# Designing a minibinder for the HTH-type transcriptional regulator Ptr1

The target is Ptr1 from Alphaproteobacteria.

Target sequence: MKIILDQLDRTLLQELSRNARLSWRELASLTDVSAPTVRDRIKRLEDTGVITGFGVELSPIELGYTLEAIVRFKPFPGKVYLLAEKIIMSDRIVQCDKVTGEDAFVARMLLKDISELDGLLEDFSTHASTQTAIVKSSPVRMRPPPLD

Starting binder sequence: SDEIDAEAARLFRFLVEQIISKIKEEFPRFESTLARYRAQDEDADDEEVEADNRRSALRQLRRRVGRVLREGPEELRDLIAEYREVKRQQ

Predicted structure:
Amino acid sequence: MKIILDQLDRTLLQELSRNARLSWRELASLTDVSAPTVRDRIKRLEDTGVITGFGVELSPIELGYTLEAIVRFKPFPGKVYLLAEKIIMSDRIVQCDKVTGEDAFVARMLLKDISELDGLLEDFSTHASTQTAIVKSSPVRMRPPPLD
Amino acid sequence: SDEIDAEAARLFRFLVEQIISKIKEEFPRFESTLARYRAQDEDADDEEVEADNRRSALRQLRRRVGRVLREGPEELRDLIAEYREVKRQQ
Repeated sequence: MKIILDQLDRTLLQELSRNARLSWRELASLTDVSAPTVRDRIKRLEDTGVITGFGVELSPIELGYTLEAIVRFKPFPGKVYLLAEKIIMSDRIVQCDKVTGEDAFVARMLLKDISELDGLLEDFSTHASTQTAIVKSSPVRMRPPPLD
Repeated sequence: SDEIDAEAARLFRFLVEQIISKIKEEFPRFESTLARYRAQDEDADDEEVEADNRRSALRQLRRRVGRVLREGPEELRDLIAEYREVKRQQ
């Protein structure tokens, strides 16, 4: 069953998306409702799974990962599950989706510099052919979906 | 072949272990959620409020574990299907 959000729900989600460290009291001030009301709404949004958690945003660049690569893996016949295992075990792959079409997996990989690329890709060479693009810029980063 | 069967069994075990690991991670998250509620709720020491906070954190735990279990079996089915396709072509 699809959750229906009212305007207060949408405002709370928007404010928390901008600053997840806002307290219930601070959110209440921003929305002109009582803190108990905010508490109950936030708890409900968590209980229903609309809010999946709270975390921090990290800067790959400040952690030494100066480049990002988009790697498309086309597994060799009979190698899909071996490839999947390798992808799961690689800590440089920070996102990977199994997609429809000829390329089975599309991943985002972090590099400290371009010299690492060939070595990192070699780990997959017996399981898949790869096509790699270096990210030039990211005009849109992960953000909340429309709440309507 | 025997190599394909042994490989499939190993990968099945690996995926089951990943599922178990993801479930184990949800228990510290349950504790963290409850701690956050206690820190923000002025009435957190009240028995009724504590019980409500615990129930909320438990509902969240159940939802997250349930998602892991739904997603995990689907991934395993995909791998089993690939294994069967390889076997069928031999």

All structures and binding outcomes here are computed predictions, and none comes from an experiment.

## Contacts along both binder helices

Problem: N53, in the binder's second helix, hydrogen-bonds to target K43. What does N53→D do?

Solution: The candidate is predicted to bind far worse than the starting design and has no reliable placement on the target. An acid beside a lysine looks reasonable, so this contact does not explain the loss.

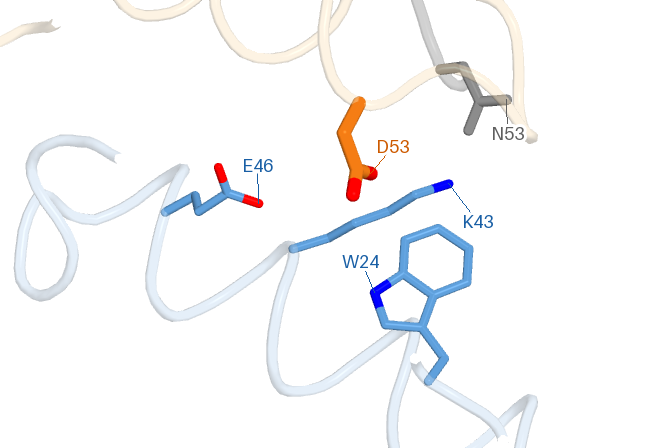
N53→D overlaid on the earlier pose near target W24, K43 and E46, with the old side chain gray, the new one orange and target residues blue. Here and below, any dashes link polar atoms that lie close in one sampled model; some don't hold up in repeat predictions, and the text doesn't count them.

Problem: Further along that helix, L79 rests against target Y81. How does L79→M fare?

Solution: It scores far above the starting design and becomes the template for further changes. M79 keeps the contact and binder E82 now also meets Y81, while binder V86 loses its hold on target G78. Flexible methionine may fit the aromatic ring better than branched leucine.

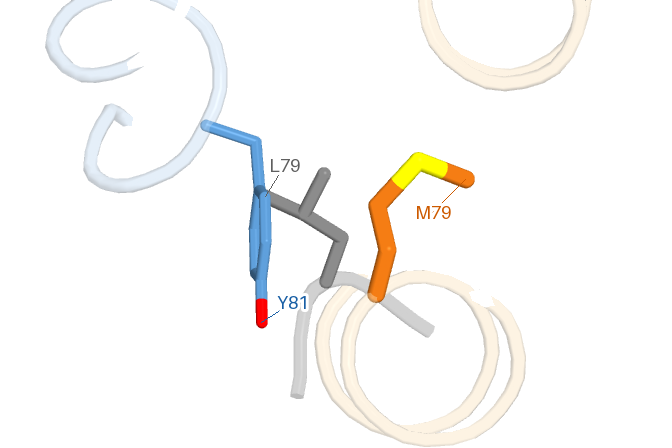
L79→M beside target Y81.

Problem: Q40, in the binder's first helix, lies against target W24 and hydrogen-bonds to its backbone. What follows from Q40→H?

Solution: This is expected to hurt greatly, and no dependable complex emerges. A shorter, stiffer histidine probably cannot reproduce glutamine's reach to the backbone.

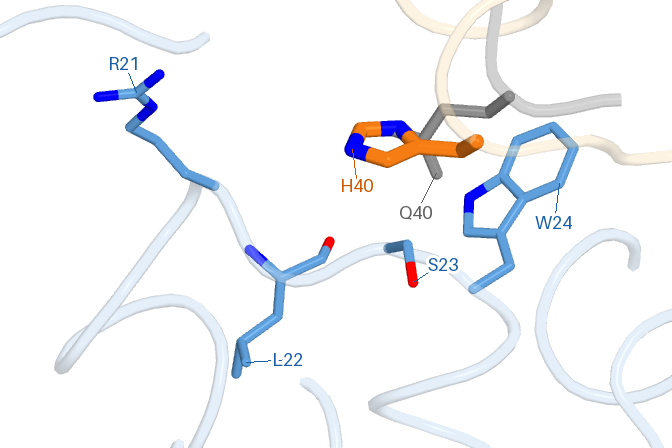
Q40→H near target R21, L22, S23 and W24.

## The second helix and target K43 to T52

Problem: Binder S56 hydrogen-bonds to target D47. What is the effect of S56→H?

Solution: The candidate is a poorer predicted binder than the template. H56 keeps the bond and adds contact with target K43, and binder Q18 meets target I88, but binder Q60 loses its bond to D47. The larger ring may disturb its neighbor.

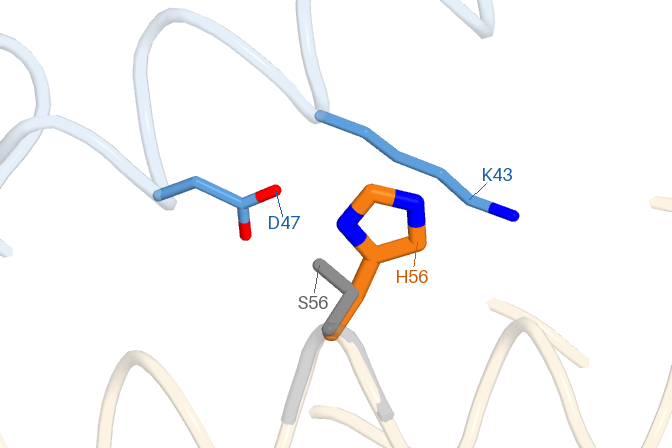
S56→H with target K43 and D47.

Problem: Binder R63 bonds to the backbone of target D47 and touches T48 and G49. Binder R64 bonds to the backbone of target T52, and V86 grazes target G78. What about R63→S + R64→P + V86→S?

Solution: Predicted binding is far worse, with no trustworthy pose. Both long backbone-bonding side chains are gone and proline may disrupt the helix, though no single change can be blamed.

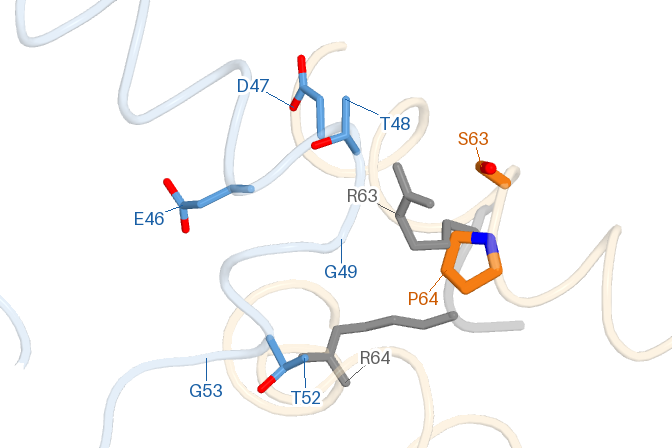
R63→S + R64→P overlaid on the earlier pose near target E46 to G49, T52 and G53.

Problem: Binder N53 and S56 bond to target K43 and D47 respectively, while P73 has no lasting target contact. How does N53→D + S56→H + P73→L compare?

Solution: It is predicted to bind better, and all three changes enter the template. D53 forms salt bridges with target R39 and K43, while H56 lies against K43 and D47 and bonds to the latter. Binder D52 also reaches target R39 and binder E75 meets target Y81, though Q60's bond to D47 is lost.

N53→D and S56→H each hurt alone, so their value seems to depend on context. They may cooperate around K43, or L73, which stays off the target, may alter the binder's shape.

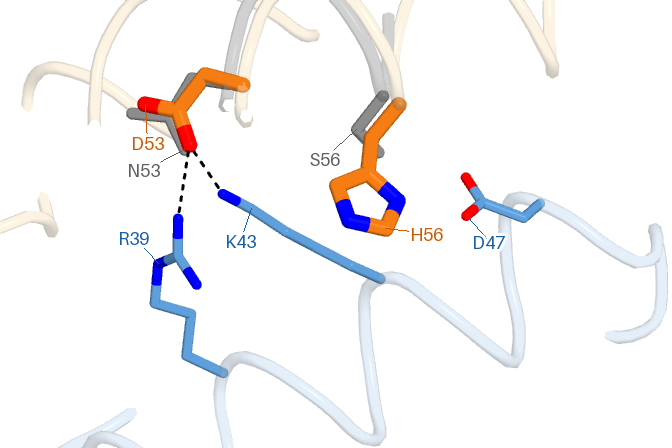
S56→H + N53→D with target R39, K43 and D47.

Problem: Binder H56 now engages target K43 and D47, R63 touches target T48, and R64 bonds to target T52's backbone. What comes of H56→N + R63→H + R64→Q?

Solution: The candidate scores far below the template. H63 gains a bond to T48's backbone, but N56 only brushes its partners and Q64 touches T52 without bonding. Binder D52 and D53 also lose their bridges to target R39. These polar losses plausibly outweigh the gain.

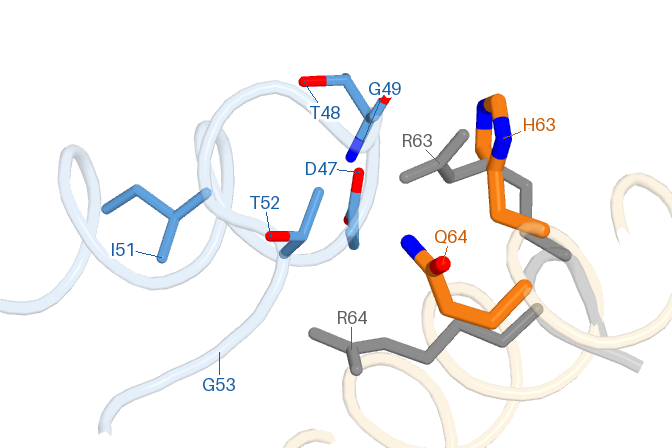
R63→H + R64→Q near target D47 to G49 and I51 to G53.

## The second helix and the target's Y81 patch

Problem: Binder Y83 lightly brushes target G78 and L82. What happens when Y83→F removes its hydroxyl?

Solution: The change is expected to hurt. F83 has no persistent target contact, although binder E82 gains contacts with target G78 and V80. The hydroxyl may help position this end of the helix, but the contacts leave the cause unclear.

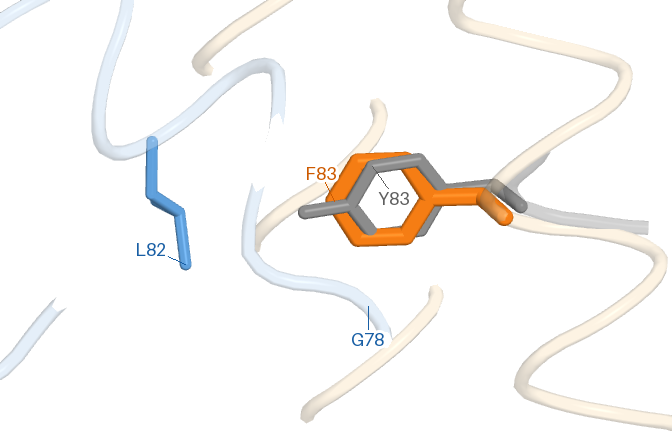
Y83→F near target G78 and L82.

Problem: Binder R55 makes no regular target contact, H56 engages target K43 and D47, and E75 leans on target Y81. Where does R55→K + H56→S + E75→D land?

Solution: It scores about level with the template, which is retained. K55 stays clear of the target, D75 only grazes Y81, and binder D41 loses contact with target W24. S56 bonds to D47 and binder Q60 regains its own bond there, perhaps offsetting the lost packing.

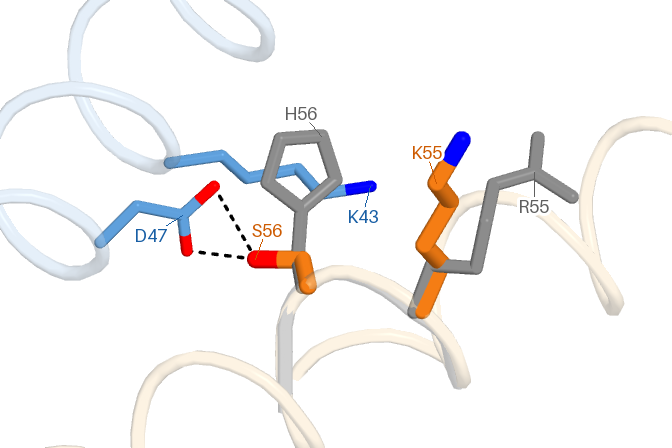
H56→S + R55→K near target K43 and D47.

## The first helix, the loop and the backbone contacts

Problem: Binder F14 nestles against target E85, I88 and M89. In the binder's loop, D41 touches target W24 and pairs with R39 and K43, while E42 pairs with target R25. What results from F14→Y + D41→E + E42→K?

Solution: This is a far poorer predicted binder, without a credible pose. Lysine would repel R25, and the added hydroxyl may suit the greasy I88 and M89 patch badly. Either, or the longer acid at 41, could contribute.

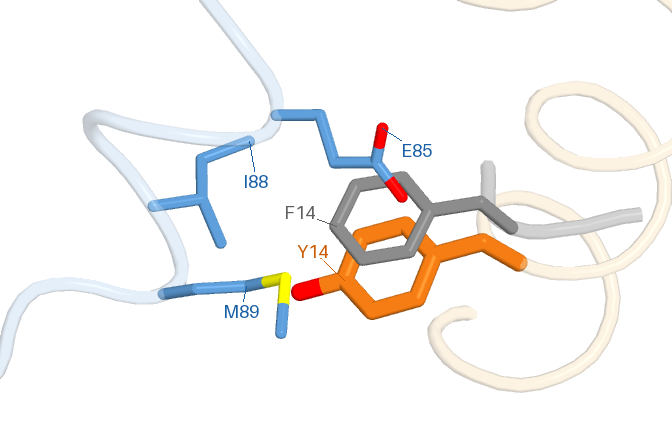
F14→Y with target E85, I88 and M89.

Problem: Binder R36 forms a salt bridge with target E46 and touches F54. D41 engages target W24, R39 and K43, and R77 has no stable target partner. How does R36→Y + D41→N + R77→S do?

Solution: The set is expected to hurt badly. Y36 only skims target L22 and W24, N41 skims W24 and R39, and S77 stays off the target. Neutralizing positions 36 and 41 removes their salt bridges, a likely cause.

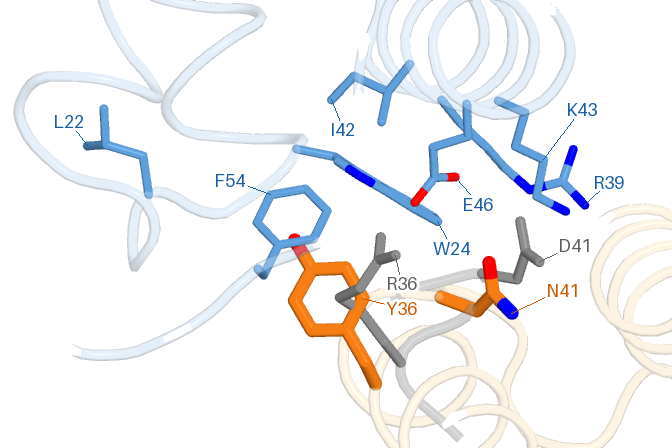
D41→N + R36→Y near target L22, W24, R39, I42, K43, E46 and F54.

Problem: Binder E7 touches target L82, F14 covers target E85, I88 and M89, and R64 bonds to target T52's backbone. What does E7→M + F14→R + R64→K bring?

Solution: It scores far below the template and cannot be placed with confidence. Putting a charge against I88 and M89 is a plausible cost, although the other changes are not tested separately.

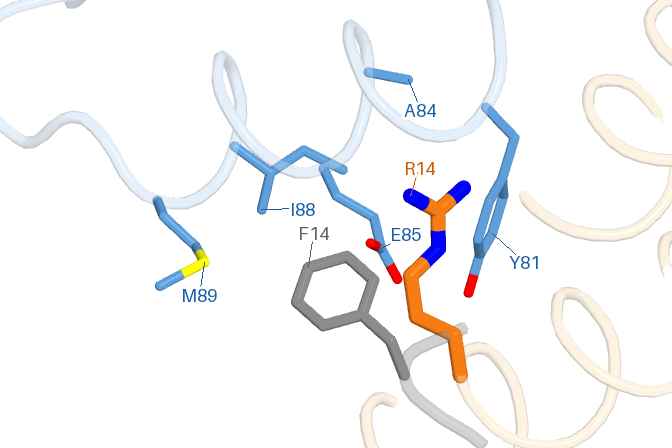
F14→R near target Y81, A84, E85, I88 and M89.

Problem: Binder R10 and R36 form salt bridges with target E85 and E46 respectively, and F14 sits against target I88 and M89. What is the outcome of R10→H + F14→L + R36→Y?

Solution: The candidate is predicted to bind far worse, and its pose is unresolved. Leucine keeps position 14 nonpolar but offers less surface, which may compound the loss of the arginines' charges.

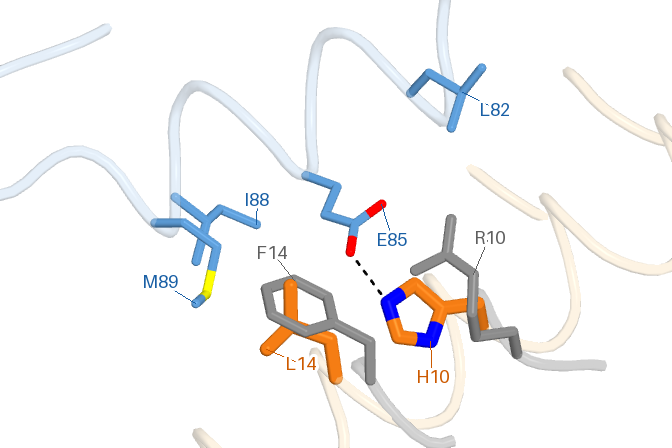
F14→L + R10→H near target L82, E85, I88 and M89.

Problem: Binder R10 pairs with target E85, while R63 and R64 meet target T48 and T52. How does R10→Y + R63→Q + R64→Y perform?

Solution: It is a much poorer predicted binder. Y10 hydrogen-bonds to E85 and Q63 to target D47's backbone, but Y64 loses steady contact with the target. The new bonds apparently cannot replace the salt bridge and the grip on T52.

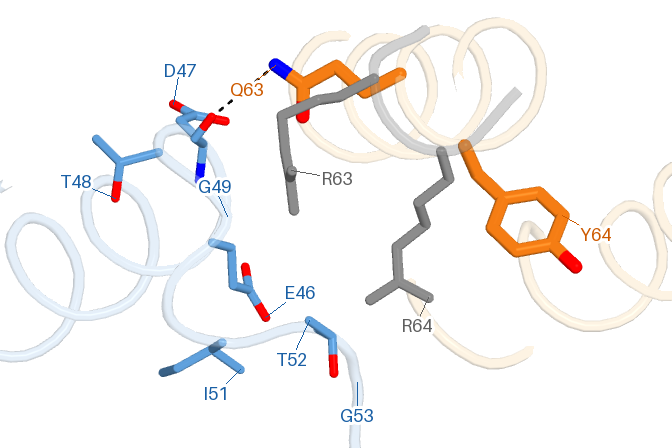
R63→Q + R64→Y near target E46 to G49 and I51 to G53.

Problem: Binder L11 fits against target Y81, L82 and E85, next to R10's bridge with E85, while R64 holds target T52. What is predicted for R10→H + L11→W + R64→Y?

Solution: The candidate scores far below the template. H10 hydrogen-bonds to E85, W11 trades L82 for target A84, and Y64 again finds no partner. Losing R10 and R64 may explain both this result and the previous one, so tryptophan's own effect is uncertain.

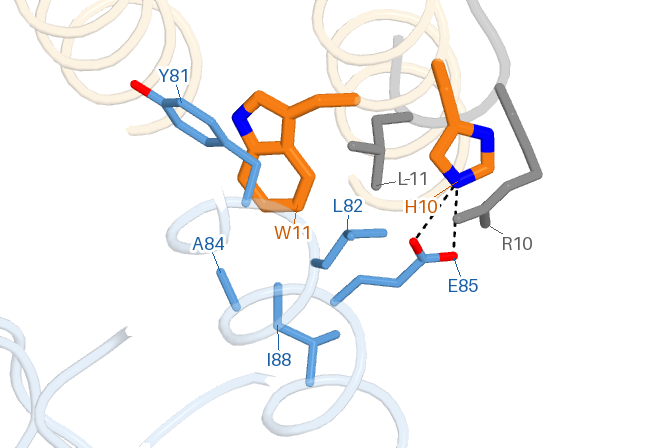
L11→W + R10→H near target Y81, L82, A84, E85 and I88.

Problem: In the binder's first helix, Q18 touches target I88, while P28 and A39 have no consistent target contact. What does Q18→Y + P28→A + A39→R do?

Solution: It is predicted to bind better and becomes the template. Y18 rests on I88, while binder A28 and R39 stay off the target. Binder Q60 regains its bond to target D47 and E82 meets target V80, though E75 packs less against target Y81. The ring may cover I88 better, and removing proline may steady the helix, but the credit cannot be divided.

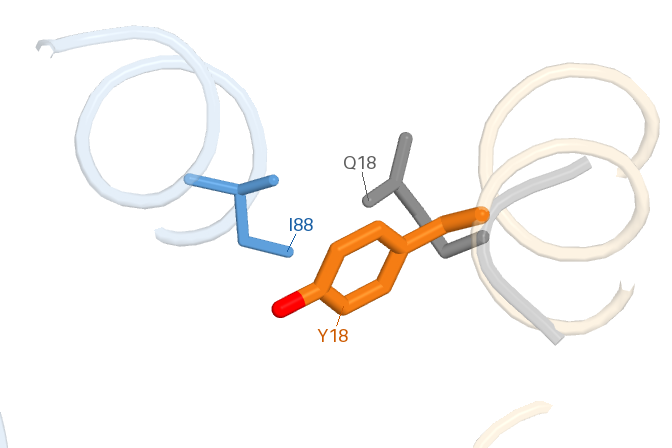
Q18→Y beside target I88.

## The whole interface

The best design carries Q18→Y + P28→A + A39→R + N53→D + S56→H + P73→L + L79→M. It scores far above the starting design, and its predicted interface is confident.

Final binder sequence: SDEIDAEAARLFRFLVEYIISKIKEEFARFESTLARYRRQDEDADDEEVEADDRRHALRQLRRRVGRVLREGLEELRDMIAEYREVKRQQ

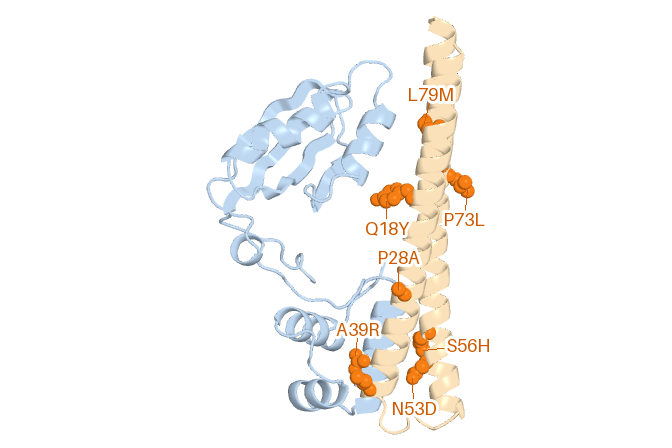
The final complex, with the target pale blue, the binder pale orange and side chains that differ from the start as orange spheres.

The predictions favor nonpolar cover for target Y81, L82, I88 and M89, supplied by binder L11, F14, Y18 and M79. Methionine at 79 is the clearest individual gain, and tyrosine is preferred over phenylalanine at 83.

They also favor matched charges. Binder R10, R36 and R59 face target E85, E46 and D47, while binder D41, E42, D52 and D53 face target R25, R39 and K43. Long hydrogen-bond donors, binder Q40 and R64, reach the target's backbone at W24 and T52, and binder Y37 lies against W24 and bonds to E46. Position 56 can be serine or histidine depending on its neighbors, and D53 appears useful only alongside other changes.

The predictions argue against histidine at 40, and against replacing F14 or R64 or removing the charges at 10, 36, 41 and 42. Apart from Q40→H, those warnings rest on combined changes, so each position's share remains uncertain.